Target, ester cyclase (the sequence may be one domain of it): MEEARNITVRSCEVFNDHDERPPNVAEFTFEAPGGVRLEGREPAASYDKARLKGFPNARRTVQNEVVSGPWVVQECTVEGRHSDPLDGPAGIISATGREVVVKCVHIGRYENGFATDVKLYYDQIDLLTQLGLMSEPA
Starting nanobody, the first template: QVQLQESGGGLVQAGGSLRLSCAVSGIDVGLFSIYWYRQAPGKQRELVAIILPNGRRFYADSAKGRFTISRDNTKNTVYLQMDNLKPEDTAVYYCNAQDGSDNYWGQGTQVTVSS

The predicted pose of the binder on its target:
């Protein structure tokens, strides 16, 4: 339990330092909005790199954490400015210059100090709206 | 198995209209967010319109006022009504269904707008 929490804290610090190195995990599945499903450390690191590329000043802050057995759930806020091209699930999104505040949830399952499953949840429509790419009719 | 099939594309003169259809089987369109994307040759795919399960609709600036997304749950079909078409609307149009981590794509329908 404590080891799982320590690994999760380190992953948040790596994100905030914009480190592009893969997480130190043996085996791993990753899921995220837009039909993202990845297996292995290197594909997941590539996903993080693509997100950080569009938001070079992005910072993730843990707002709340729940631990139950091998599971750690973190409510997070990610703040950043969309200043560079963003690799999205359906293609490149040119820089909008918008600042975003995205609430997300990370769910991790840990075995022997290593993450085996990670799921990321956030509201994609909220993100697109904050970026000014989509809007609801008045 | 899930299938999305776009239709209704074709050649149209500038200022004209087309209605695209996305016929869906294997899932209930009323439970998914349905997206229309388009991709012109040599360009990145871009989002055009979205309809949510609750019926809320969102549009890119390039589509607002000209395009209308709609859904008929009895036919399990989503539509994109495209009015006042311009040559820059020429692209392959794709429908996409998403539900959390599920993500299904159609094969696309060509829209060509001539001047």

Every structure and every binding outcome described here is computed, and none has been tested in the laboratory.

## Phe58Ile

Position 58 lies in CDR2 of the binder. In the template, Phe58 rests against the target's Ile125 and Met134 and also touches Ser135 and Glu136. The mutation keeps a greasy side chain but gives up the aromatic ring.

The predicted effect is strongly negative, and the template stays as it is. The model no longer settles on one way of docking, so there are no new contacts to read. A likely reason is that the smaller, non-aromatic isoleucine cannot cover the same mixed surface.

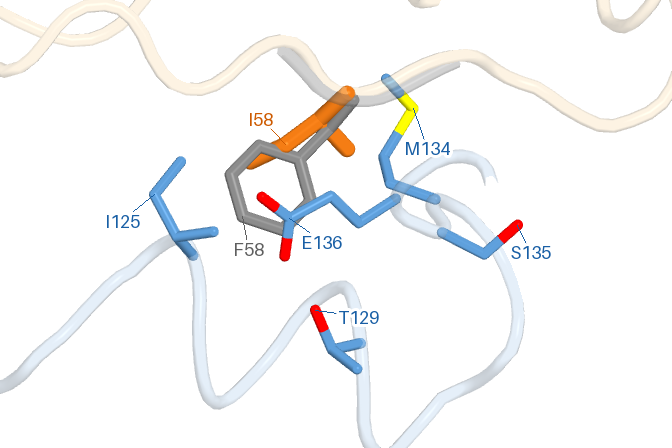
Phe58Ile, with the old side chain in gray, the new one in orange and the target's Ile125, Thr129, Met134, Ser135 and Glu136 in blue, the candidate being laid onto the template's pose. Dashes in these pictures mark polar contacts in a single prediction; the text counts only contacts that most of the models share.

## Gln98Thr

Gln98 sits in CDR3, where it makes only light contact with the target's Gly34 and Gln124. Threonine is also polar, but shorter.

This mutation is expected to hurt, and the template is kept. Thr98 has no lasting contact with the target, and the binder's Arg45, in the framework, loses its packing against Ala90. The shorter side chain probably falls short of the target.

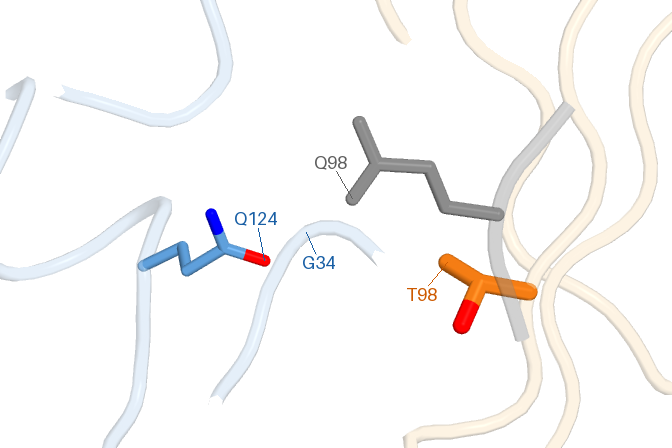
Gln98Thr beside the target's Gly34 and Gln124.

## Arg57Gln

Arg57, in CDR2, grazes the target's Ser135, Glu136 and Pro137. Glutamine keeps a fairly long polar side chain and removes the positive charge.

The predicted effect is close to nil, so the template does not change. Gln57 grazes the same three residues. Elsewhere, Arg45 no longer packs on Ala90, nor Asn103 on Gly35. The charge at position 57 seems to matter little, perhaps because the side chain is hardly engaged.

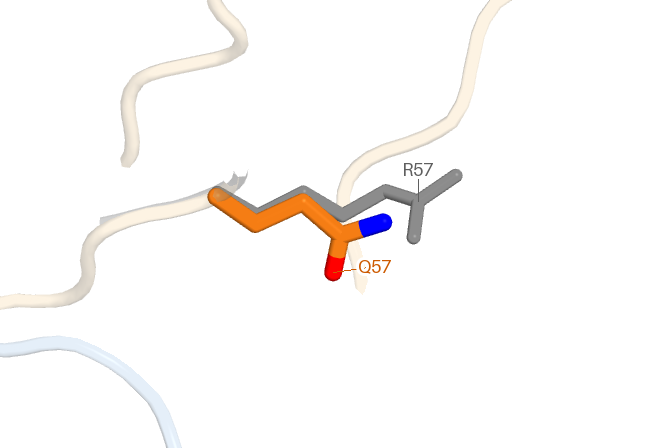
Arg57Gln, where no target residue is close enough to be drawn.

## Phe58Tyr/Tyr59Arg/Asn103Met

This candidate changes two neighbors in CDR2 and one residue in CDR3. Phe58 has the contacts already described. Tyr59 packs on the target's Pro137, and its backbone hydrogen-bonds with the backbone of Ser135. The side chain of Asn103 hydrogen-bonds to the backbone of Gly34 and packs on Gly34 and Gly35.

Together the mutations are expected to hurt, and the template stands. The binder docks differently: Tyr58 now packs on Leu128, Leu133 and Met134, while Arg59 and Met103 have no steady partner on the target. The loss fits the missing contacts at 59 and 103, but the three mutations cannot be told apart.

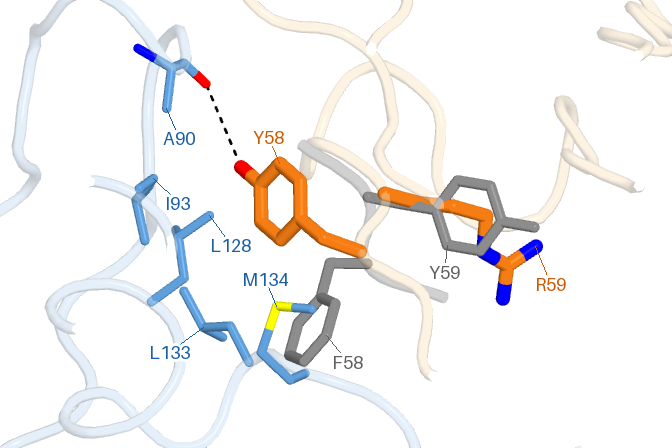
Phe58Tyr and Tyr59Arg near the target's Ala90, Ile93, Leu128, Leu133 and Met134, with the template's binder laid onto the new pose.

## Ile50Thr/Leu52Phe/Phe58Leu

All three positions are in CDR2 and face the same greasy patch. Ile50 packs on the target's Ile125 and Met134, Leu52 on Ile125, and Phe58 on both of those as well as Ser135 and Glu136. The candidate puts a small polar residue at 50, moves the aromatic ring to 52 and leaves an aliphatic side chain at 58.

The predicted effect is negative, and large. The template is unchanged. No dependable pose emerges, so the new contacts are unknown. Rearranging the greasy surface may spoil its fit to the patch, though no single mutation can be blamed.

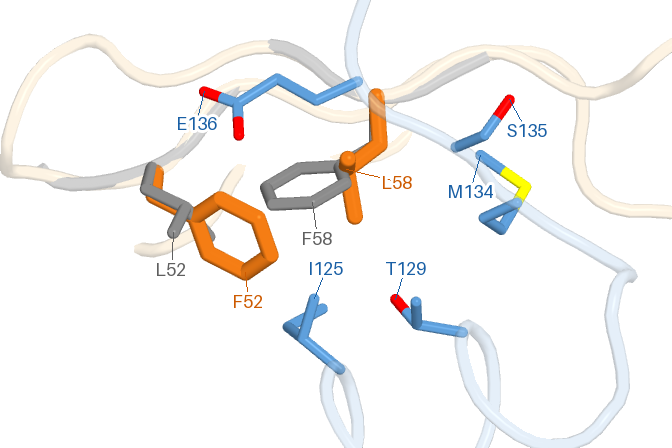
Phe58Leu and Leu52Phe near the target's Ile125, Thr129, Met134, Ser135 and Glu136, with the candidate laid onto the template's pose.

## Phe58Asp

Here Phe58 alone is replaced, by a short, negatively charged residue. The ring being removed is the one that covers Ile125, Met134, Ser135 and Glu136 on the target.

The mutation is expected to hurt badly, and the template remains. The predicted docking becomes too uncertain to interpret. Aspartate's negative charge probably suits neither the greasy Ile125 and Met134 nor the acidic Glu136.

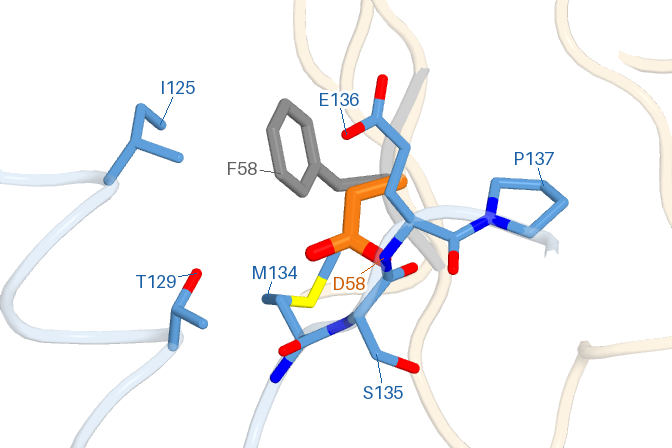
Phe58Asp near the target's Ile125, Thr129, Met134, Ser135, Glu136 and Pro137, with the candidate laid onto the template's pose.

## Tyr59Leu

Tyr59 packs on the target's Pro137 and pairs with Ser135, backbone to backbone. Leucine swaps the aromatic ring and its hydroxyl for a smaller greasy side chain.

The predicted effect is neutral, and the template is retained. Leu59 keeps both the packing and the backbone hydrogen bond, while the side chain of the binder's Gln44 gains a hydrogen bond to the backbone of Ile92. Leucine can probably stand in because it is still greasy enough for Pro137, and the bond to Ser135 does not use the side chain.

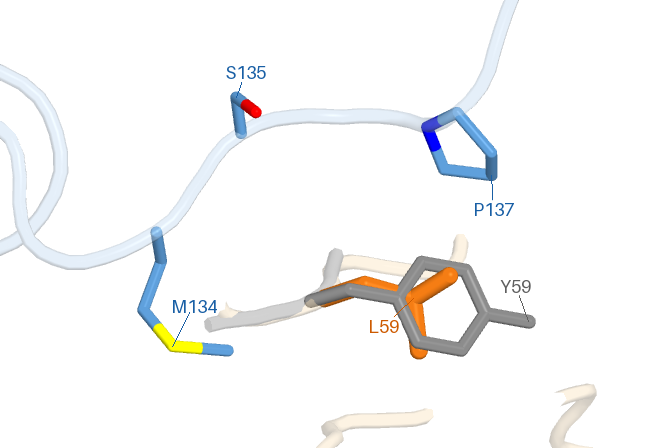
Tyr59Leu beside the target's Met134, Ser135 and Pro137.

## Arg57Gly

Position 57 is changed again, this time to a residue with no side chain. Arg57 only skims Ser135, Glu136 and Pro137 on the target.

A large negative effect is predicted, and the template is not replaced. The model loses confidence in how the binder docks. Such light contacts do not explain so large a drop. Glycine's extra flexibility may disturb CDR2, which would also fit the neutral result with glutamine.

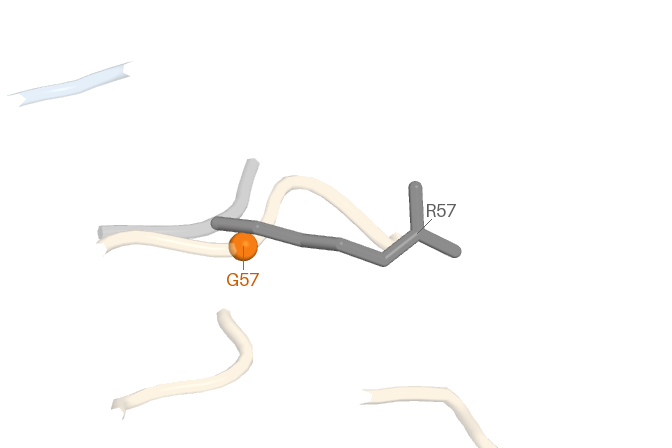
Arg57Gly, with the candidate laid onto the template's pose and no target residue close enough to be drawn.

## Phe58Asn

Asparagine is polar like aspartate but carries no charge. It takes the place of the ring that packs on the target's Ile125, Met134, Ser135 and Glu136.

This mutation, too, is expected to hurt severely, so the template carries on unchanged. Again no trustworthy pose is available. Removing the charge does not rescue a small polar side chain here, probably because it is a poor partner for Ile125 and Met134.

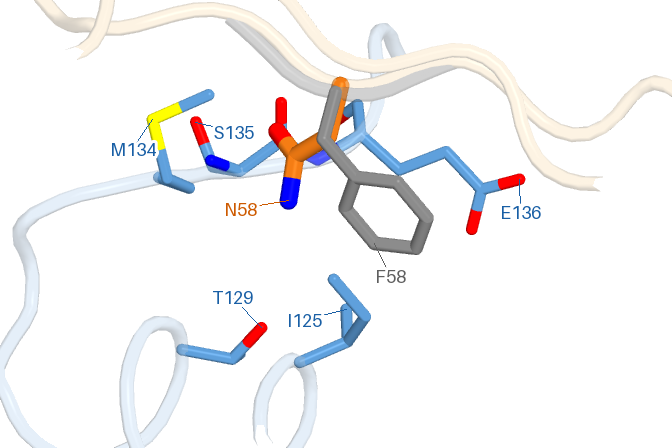
Phe58Asn near the target's Ile125, Thr129, Met134, Ser135 and Glu136, with the candidate laid onto the template's pose.

## Asn103Ala

Asn103, near the end of CDR3, packs on the target's Gly34 and Gly35, and its side chain hydrogen-bonds to the backbone of Gly34. Alanine cannot make that bond.

The predicted effect is positive, and this candidate becomes the template. Ala103 only brushes the two glycines, and Gln44 gives up its packing on Ile92. In return, the neighboring Asp102 forms a salt bridge with the target's Arg37. That pairing of opposite charges may outweigh what is lost.

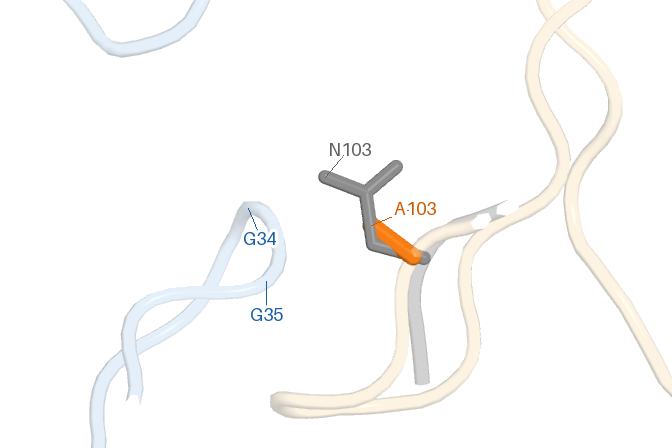
Asn103Ala beside the target's Gly34 and Gly35.

## Tyr35Lys

Tyr35 belongs to CDR1 and packs on the target's Ile125. Lysine replaces the ring with a flexible chain ending in a positive charge.

The mutation is expected to hurt, and by a wide margin; the template with Ala103 is kept. No reliable pose remains to show what Lys35 does. A charged group is probably a poor exchange for an aromatic ring against Ile125.

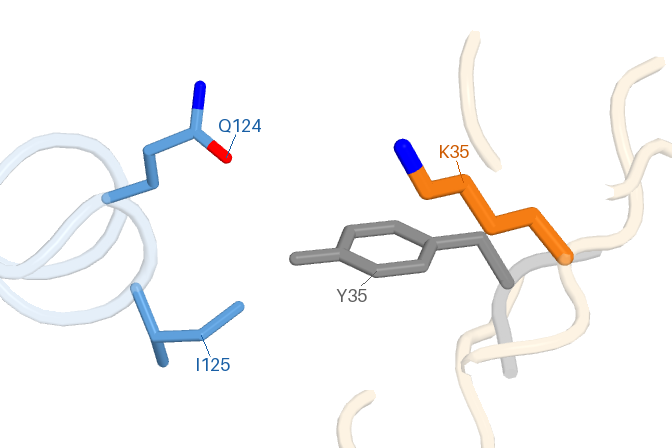
Tyr35Lys near the target's Gln124 and Ile125.

## Ser101Ala

In the current template, Ser101 in CDR3 hydrogen-bonds to the target's Glu31 and Arg37. Alanine is about the same size but has no hydroxyl.

This mutation is expected to help, and it joins Ala103 in the new template. Ala101 packs on Glu31 and Arg37 instead of bonding to them, and the backbone of the adjacent Gly100 now hydrogen-bonds with that of Gly35. This added backbone bond may offset those lost, though the contacts do not settle the matter.

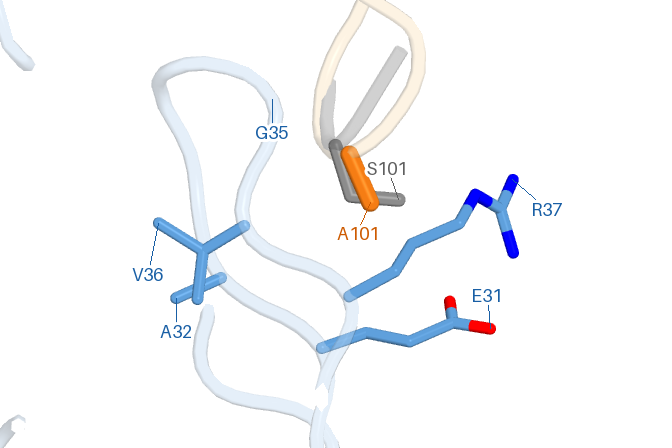
Ser101Ala near the target's Glu31, Ala32, Gly35, Val36 and Arg37.

## Ser33Asp/Asp99Arg/Gly100Phe

One mutation is in CDR1 and two are in CDR3. Neither Ser33 nor Asp99 has a steady contact with the target. Gly100 takes part through its backbone, which hydrogen-bonds with the backbones of Gly34 and Gly35.

The combined effect is predicted to be positive, and all three mutations enter the template. Asp33 and Arg99 still lack steady contacts. Phe100 keeps the backbone bonds and adds packing on Glu31, Ala32, Pro33, Lys119 and Tyr121. The large new ring is a plausible source of the gain, but no candidate tests it alone.

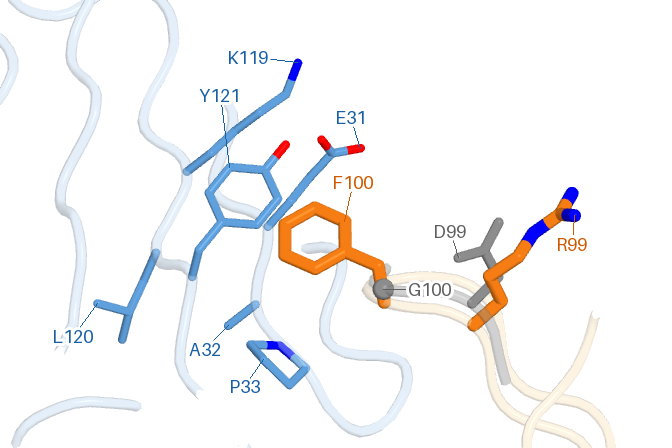
Gly100Phe and Asp99Arg near the target's Glu31, Ala32, Pro33, Lys119, Leu120 and Tyr121.

## Tyr35Glu

In this template, Tyr35 hydrogen-bonds to the target's Gln124. Glutamate is still able to hydrogen-bond but is negatively charged and has no ring.

The predicted effect is negative, and the template holds. Glu35 merely skims Gln124. Leu47 also stops packing on Leu128, and Gln98 loses its hydrogen bond to Gln124. As with lysine, a charged chain seems a poor substitute for tyrosine's polar-tipped ring.

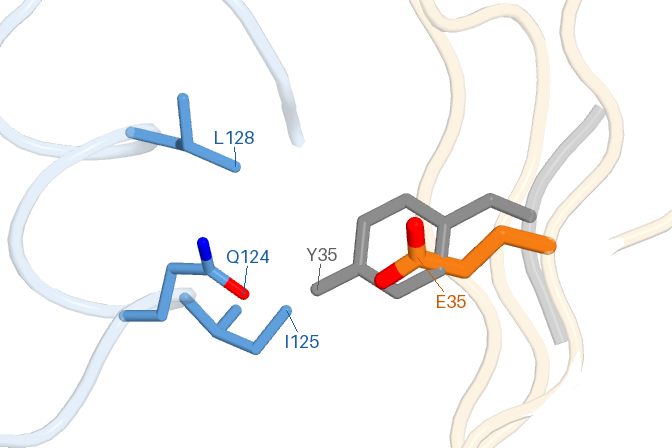
Tyr35Glu near the target's Gln124, Ile125 and Leu128.

## Phe58Ala

Phe58 still packs on Ile125, Met134, Ser135 and Glu136 in the improved template. Alanine cuts the side chain back to a single methyl group.

The mutation is expected to hurt, and the template is left alone. Ala58 packs on Met134 and Glu136 but no longer on Ile125 or Ser135. The likely cause is simply its small size.

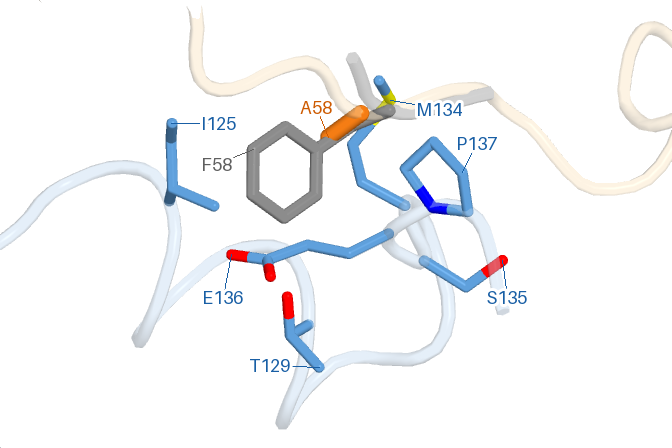
Phe58Ala near the target's Ile125, Thr129, Met134, Ser135, Glu136 and Pro137.

## The best design

The overall best is the template formed by Ser33Asp/Asp99Arg/Gly100Phe, which also carries Asn103Ala and Ser101Ala. Compared with the starting nanobody, its predicted improvement is large.

Best design: QVQLQESGGGLVQAGGSLRLSCAVSGIDVGLFDIYWYRQAPGKQRELVAIILPNGRRFYADSAKGRFTISRDNTKNTVYLQMDNLKPEDTAVYYCNAQRFADAYWGQGTQVTVSS

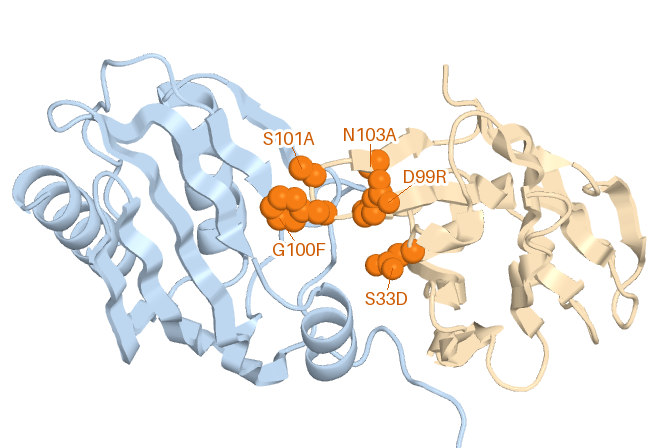
The whole complex, with the target in pale blue, the binder in pale orange and the side chains that differ from the start as orange spheres.

## What this target wants from a binder

The predictions favor a greasy CDR2 surface against the target's Ile125 and Met134. Phenylalanine at 58 is its best-supported feature: isoleucine, aspartate, asparagine and alanine are all predicted to be worse there, and neither tyrosine nor leucine helps within a combination. Ile50 and Leu52 pack on the same patch, but they are changed only together, so their separate value is unknown.

At 35, the predictions favor keeping tyrosine and avoiding charge. At 59, leucine serves about as well as tyrosine. At 57, glutamine is tolerated and glycine is best avoided. Gln98 looks worth keeping over threonine. Arg56, which forms a salt bridge with the target's Glu136, is never varied, so keeping it is only a sensible default.

In CDR3, the predictions favor small alanines at 101 and 103, with Asp102 free to pair with the target's Arg37. A large aromatic at 100 looks promising against the surface from Glu31 to Pro33 and around Lys119 and Tyr121, but its benefit has yet to be separated from that of Asp33 and Arg99.